# Substitutions in a minibinder against a DUF2129 domain-containing protein

Target, a DUF2129 domain-containing protein from Mycoplasmatota: MVKRKGIIIYFRHKKIVNKIKELGVNVTYISESLRYLTGFVDEEKYEDIFKNLKNHRLVKKIEESKQEMEQFNFSV

Starting binder: GEEEEDFDLNAQYPAEWLHHVKGAKISKPKKVKKVKGKTIYSAKVKMEDGGIIKVYFYYSKKKKMNYIVKVKQIN

Backbone model:
């Protein structure tokens, strides 16, 4: 079982998205209008990805997602 | 193309997209396929900014919860 960590990256320009993917972020959603993306990373890679991006001129803010899955339940 | 689904059955997928699905509309789930003994369902989620994602999940009877195995943006 691989533990994953959720990440939300607010960006100043969508150009940064390709670099974010190359660093190992599995992007799940990109909002060009609201200037953010969501994704997940292997937990062991989070710190390196954070350090690479936190001071990048095209990155506004990085958040870790801490929401519990219990809030969202699909009936089948 | 989509010759093989990239389902991640071994990871606990964090619910970060729940932060951005507040007030979103969720479609009725439909069965997609069975993978390694797990029945995979999909649903579409319309985000507040008009984007659409497709969420793939299975139900864990042991954990009594849905586990997300893939999320992709389709709009």
């Amino acid at each position: 079982m691989v533990k994953r960590k959720g990440i939300i990256i607010y960006f100043r320009h969508k150009k940064i998205v390709n670099k974010i993917k190359e660093l190992g972020v599995n992007v799940t959603y990109i909002s060009e209008s609201l200037r953010y993306l969501t994704g997940f990373v292997d937990e062991e890679k989070y710190e390196d990805i954070f350090k690479n991006l936190k001071n990048h001129r095209l990155v506004k803010k990085i958040e870790e997602s801490k929401q519990e899955m219990e809030q969202f339940n699909f009936s089948v | 193309g989509e010759e093989e689904e990239d389902f991640d059955l071994n990871a606990q997928y964090p619910a970060e997209w729940l932060h951005h699905v507040k007030g979103a509309k969720i479609s009725k789930p439909k069965k997609v396929k069975k993978v390694k003994g797990k029945t995979i369902y999909s649903a579409k989620v319309k985000m507040e900014d008009g984007g659409i994602i497709k969420v793939y999940f299975y139900y864990s009877k042991k954990k009594k919860m849905n586990y997300i195995v893939k999320v992709k943006q389709i709009n």

All structures and binding outcomes here were computed, not measured.

## L9Y and A11Y

In a binder loop, L9 grazed target M1 and A11 rested on target R4. Predicted affinity was roughly maintained, and the parent stayed. Y11 moved to target V2 and Y9 found no lasting partner, so the extra bulk apparently added little.

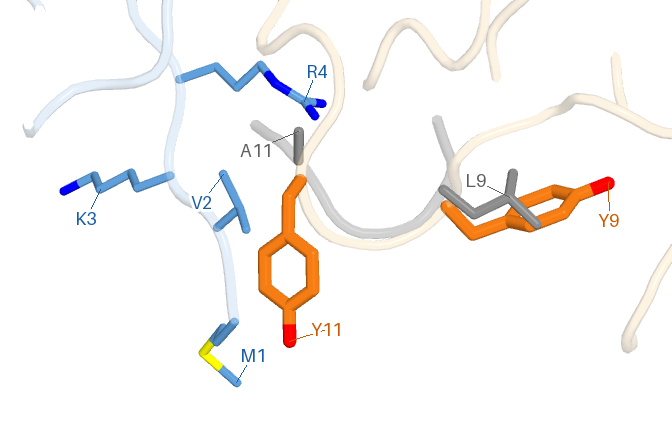
L9Y and A11Y near target M1 to R4, with old side chains gray, new ones orange and target residues blue. These views use one predicted model apiece and draw its polar contacts as dashes; the text follows the consensus of the predictions, so the two can differ.

## Q12E and E16Y

Binder loop residue Q12 skimmed target M1, V2 and R4, while E16 skimmed target S65 and Q67. The variant plausibly bound better, according to the prediction, and became the parent. E12 made backbone hydrogen bonds with target V2 and R4, and Y16 lay along target S65, K66 and Q67. Either substitution could have helped anchor the loop.

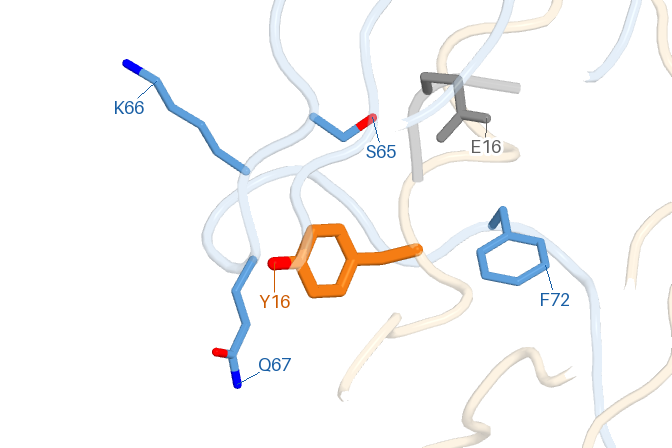
E16Y beside target S65, K66 and Q67.

## V21K

Binder loop residue V21 brushed target I8, Y36 and T38. The variant was a stronger predicted hit and was carried forward. K21 leaned on target Y36, probably because its longer chain could reach the ring.

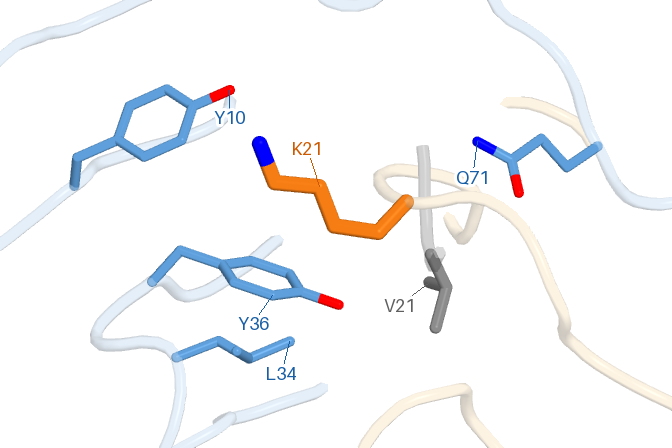
V21K near target Y10, L34 and Y36.

## K22M and A24L

In the binder loop, K22 had no stable partner and A24 lightly touched target F72. Predicted recognition was far poorer, and both substitutions were dropped. The model could not place this variant reliably, leaving the cause unclear.

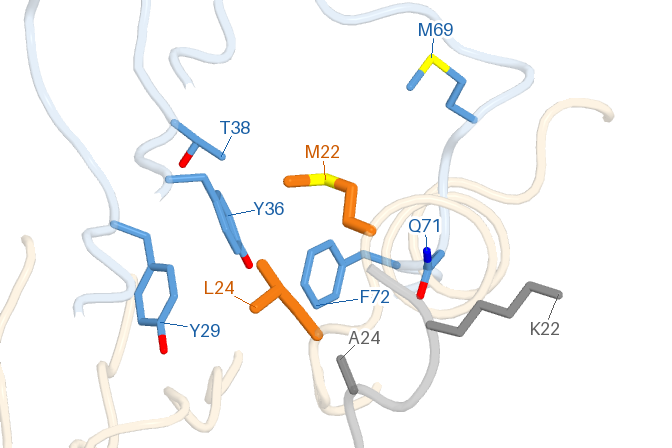
K22M and A24L overlaid on the parent's pose, near target M69, Q71 and F72.

## H20I and N66T

Binder loop residue H20 touched target I8, while N66, in strand 4, touched target F74 and hydrogen-bonded to its backbone. Computed affinity increased, making this the parent. The binder shifted, placing I20 against target F72 and keeping T66 on target F74. Nonpolar isoleucine plausibly suited the phenyl ring, although neither substitution was tried alone.

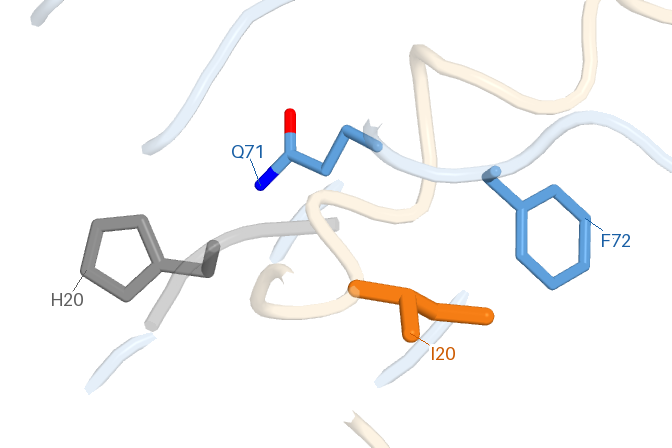
H20I beside target Q71 and F72.

## I20F and D49N

In the binder's loops, I20 contacted target F72, and D49 hydrogen-bonded to target Y29 and S31. The substitutions gave much looser modelled binding and were discarded. In a shifted pose, F20 sat on target M69, and N49 bonded to target Y29 and Y36. Either the larger ring or the lost charge may have displaced the binder.

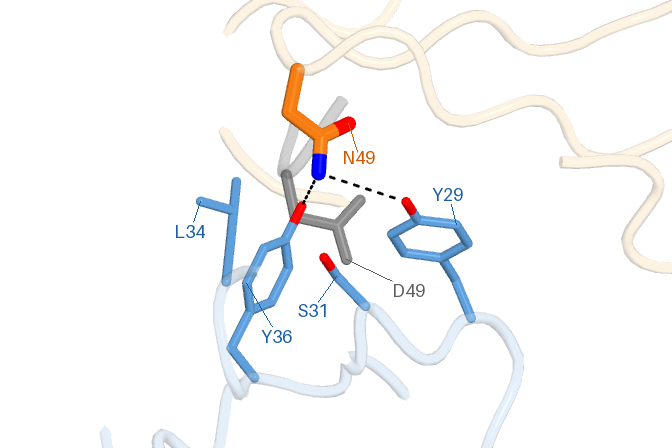
D49N among target Y29, S31, L34 and Y36.

## E12Y

Binder loop residue E12 held target R4 through a backbone hydrogen bond. Predicted affinity decreased sharply, so E12 stayed. Y12 settled on target M1, the bond disappeared, and binder Y16 left target S65 and K66. The ring seemingly pulled the loop out of position.

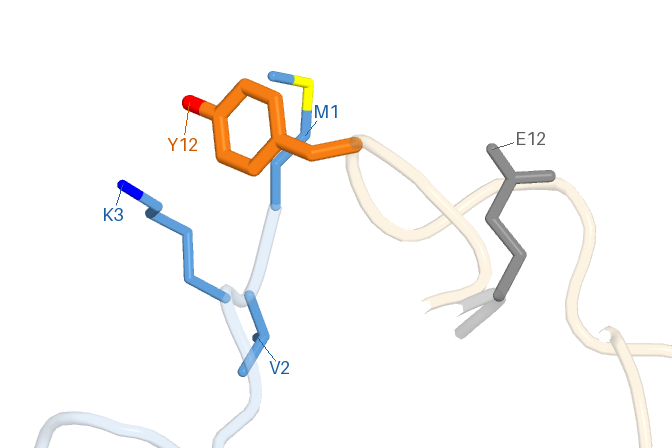
E12Y near target M1, V2 and K3.

## Y16R

The binder's loop residue Y16 covered target S65, K66 and Q67. With arginine there, the binder was expected to bind far worse, and the parent stood. R16 only grazed target Q67, and the pose moved. A flexible, charged chain was probably a poor replacement for tyrosine's flat surface.

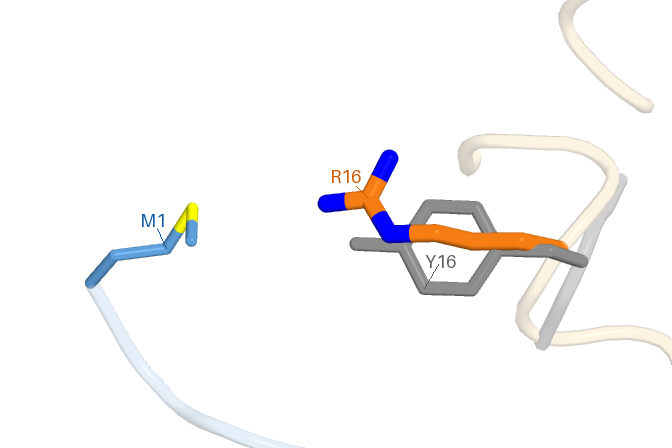
Y16R with target M1.

## I53L and Q73N

Binder I53, in strand 3, pressed on target Y29, which binder Q73, in strand 4, merely brushed. This was a much weaker predicted hit and was set aside. Both new residues made essentially the old contacts, which leaves the loss unexplained.

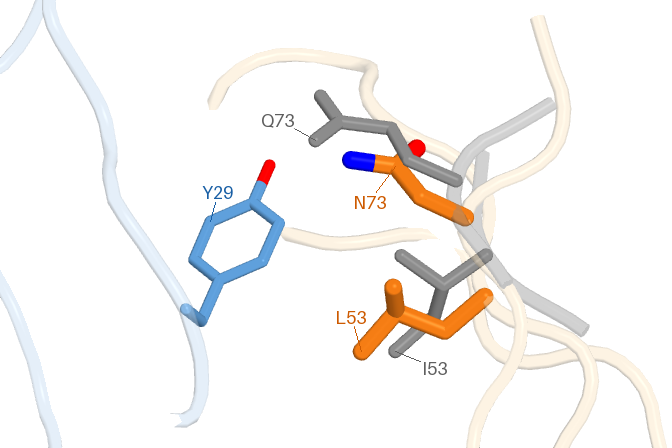
I53L and Q73N around target Y29.

## W17K and F57L

Binder loop residue W17 nestled among target R4, K5, G6, F40 and S65, while F57, in strand 3, met target F74. Modelled recognition was much poorer, and neither substitution was kept. The binder moved, with K17 touching target K5 and forming a salt bridge to target E43, and L57 meeting target F72. The charge pair apparently could not offset the lost aromatic packing.

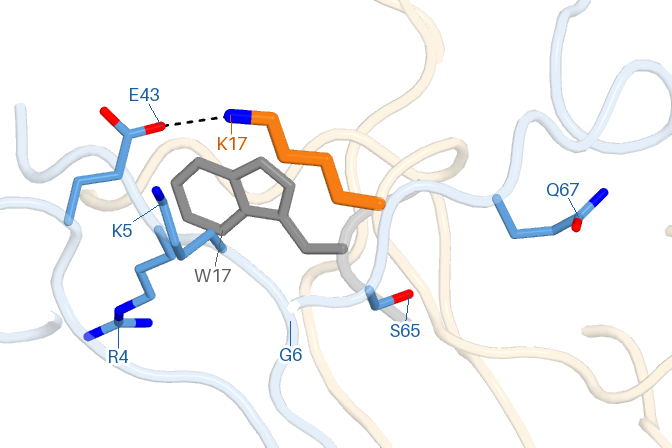
W17K near target R4, K5, G6 and E43.

## I26E

Binder loop residue I26 lay against target F72 and F74. Computed affinity fell far below the parent's, so I26 remained. In an altered pose, E26 kept target F72 and bonded to the backbone of target N73, but lost F74. A carboxylate likely suited this greasy patch poorly.

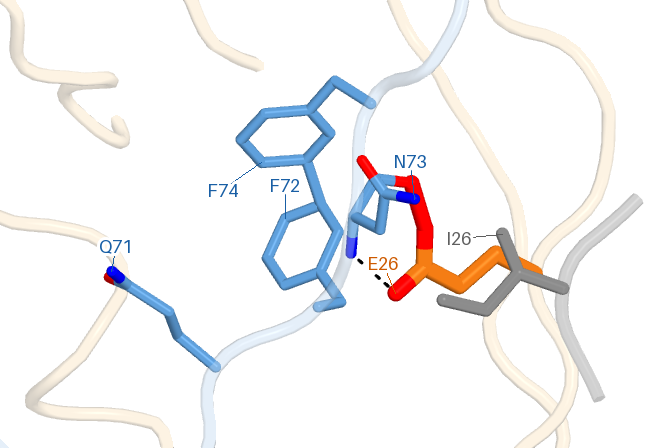
I26E beside target F72, N73 and F74.

## A15E and I26L

Binder loop residues A15 and I26 both touched target F72, and I26 also reached target F74. Predicted binding became much looser, and the pair was dropped. L26 retained both rings, whereas E15 only skimmed target Q71 and F72. Charge beside the aromatic patch may have hurt, but so may leucine's different shape.

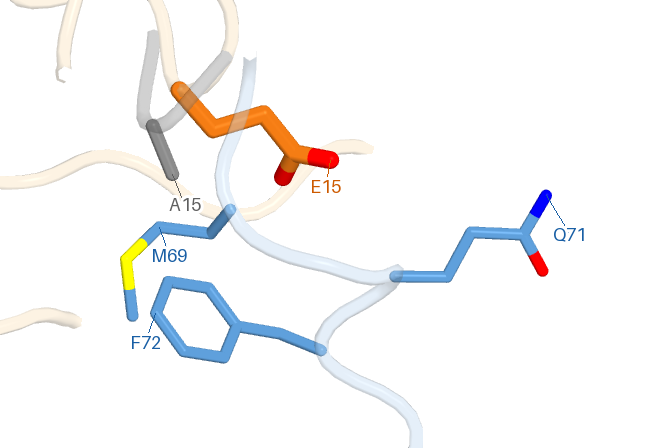
A15E near target M69, Q71 and F72.

## G51V and Y59T

In binder strand 3, G51 scarcely reached target Y29, and Y59 grazed target N73. Predicted affinity increased, and this became the parent. V51 packed against target Y29, while T59 brushed target V76. Binder Y16 and K22 also gained target E70 and Q71, respectively. Valine plausibly filled space that glycine left empty, though its contribution was not isolated.

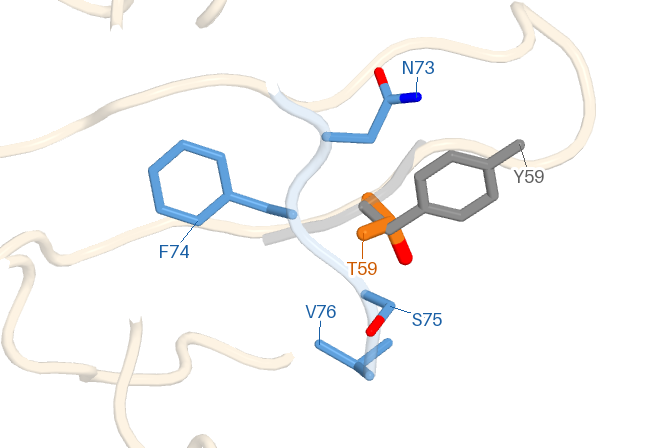
Y59T alongside target N73 to V76.

## Y16F

Binder Y16 now spanned target S65, K66, Q67 and E70. With phenylalanine in the loop, the variant was predicted to bind far worse and was rejected. F16 kept the other partners but lost target E70, and contacts changed elsewhere. Since only the hydroxyl was removed, that group probably helped seat the loop on this polar stretch.

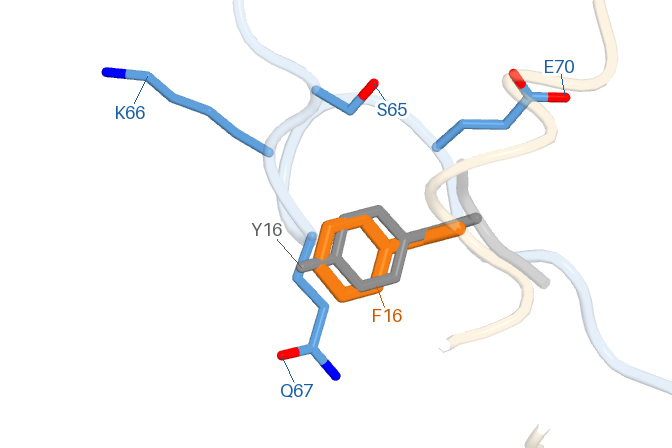
Y16F beside target S65, K66, Q67 and E70.

## Y16G and I20L

Binder Y16 lay on that same stretch, and I20 on target F72 and F74. The variant was a far weaker hit in the model, so the parent stayed. L20 kept both rings, but G16 hardly reached target Q67 and M69. Lost packing and a floppier loop were likely causes, although leucine may have contributed.

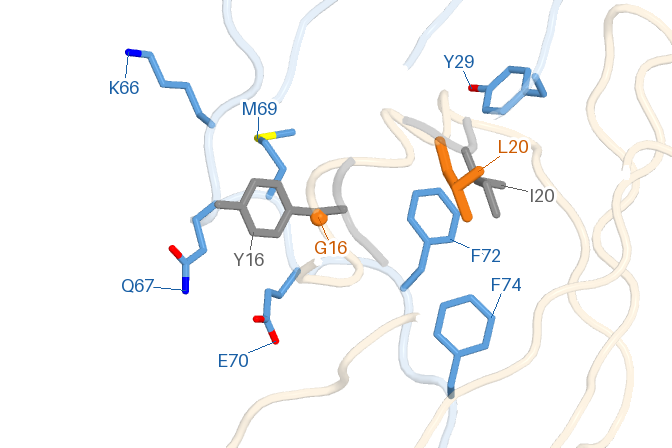
G16 and L20 from Y16G and I20L, near target Q67, M69, F72 and F74.

## W17A and K22V

In the binder loop, W17 occupied its site around target G6 and F40, and K22 held target Q71 through packing and a backbone hydrogen bond. Predicted recognition was far poorer, and both substitutions were discarded. The pose shifted, leaving A17 and V22 with only glancing contacts. Both were presumably too short to replace the old side chains.

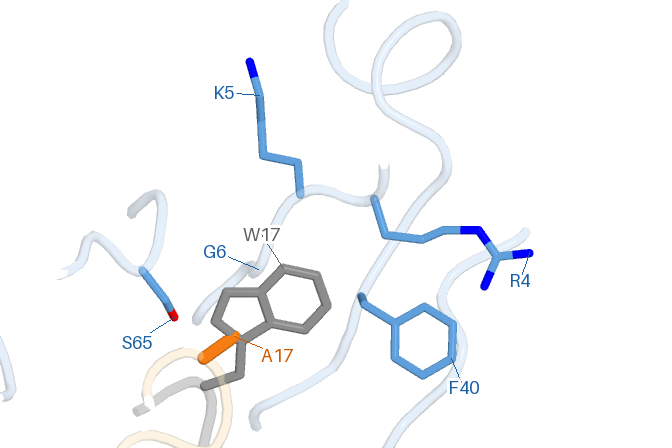
W17A among target R4, K5, G6, F40 and S65.

## Y16E and T66N

These substitutions restored starting residues where binder Y16 covered target S65 to Q67 and E70, and binder T66 touched target F74. Computed affinity decreased greatly, and the parent was retained. The loop rearranged, with E16 making a backbone hydrogen bond to target Q71, while N66 bonded to target N73 and F74. The new bonds apparently did not make up for the lost arrangement.

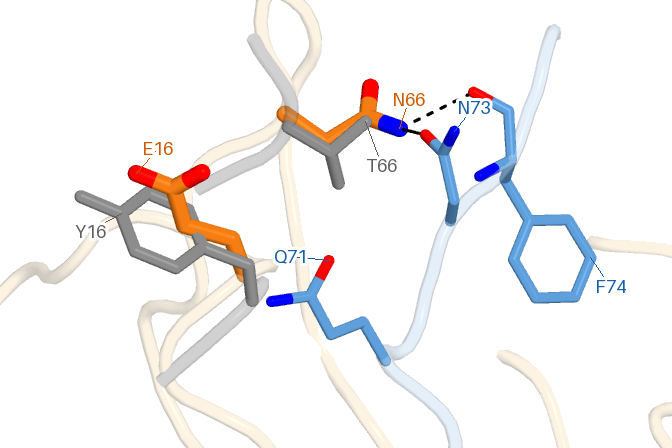
Y16E and T66N near target Q71, N73 and F74.

## The final design

The best design carried Q12E, E16Y, H20I, V21K, G51V, Y59T and N66T. It was predicted to bind far better than the start, with a confidently modelled interface.

Final binder: GEEEEDFDLNAEYPAYWLHIKKGAKISKPKKVKKVKGKTIYSAKVKMEDGVIIKVYFYTSKKKKMTYIVKVKQIN

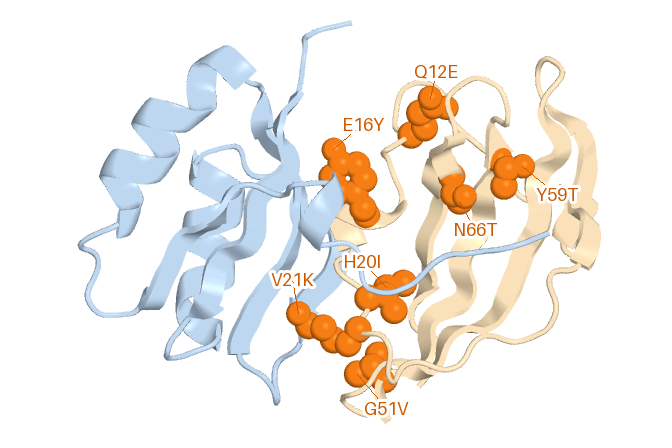
The final complex, with the target pale blue, the binder pale orange and side chains differing from the start as orange spheres.

## What this target wants

The predictions favored a binder loop with glutamate at 12 by target R4, tryptophan at 17 by target G6 and F40, and tyrosine at 16 along target S65 to Q67 and E70. Single substitutions supported E12 and Y16, whereas W17 was only changed in pairs.

They also favored nonpolar cover for the target's exposed rings: binder I20, I26 and F57 over the target's F72 and F74 patch, and binder V51 and I53 on target Y29. Beside these, binder D49 supplied hydrogen bonds to target Y29 and S31.

The models argued against putting negative charge at the phenylalanine patch, shrinking the loop's aromatic residues, or assuming that conservative substitutions are safe. Even Y16F carried a large predicted cost, and new hydrogen bonds or a salt bridge did not rescue variants that lost this packing.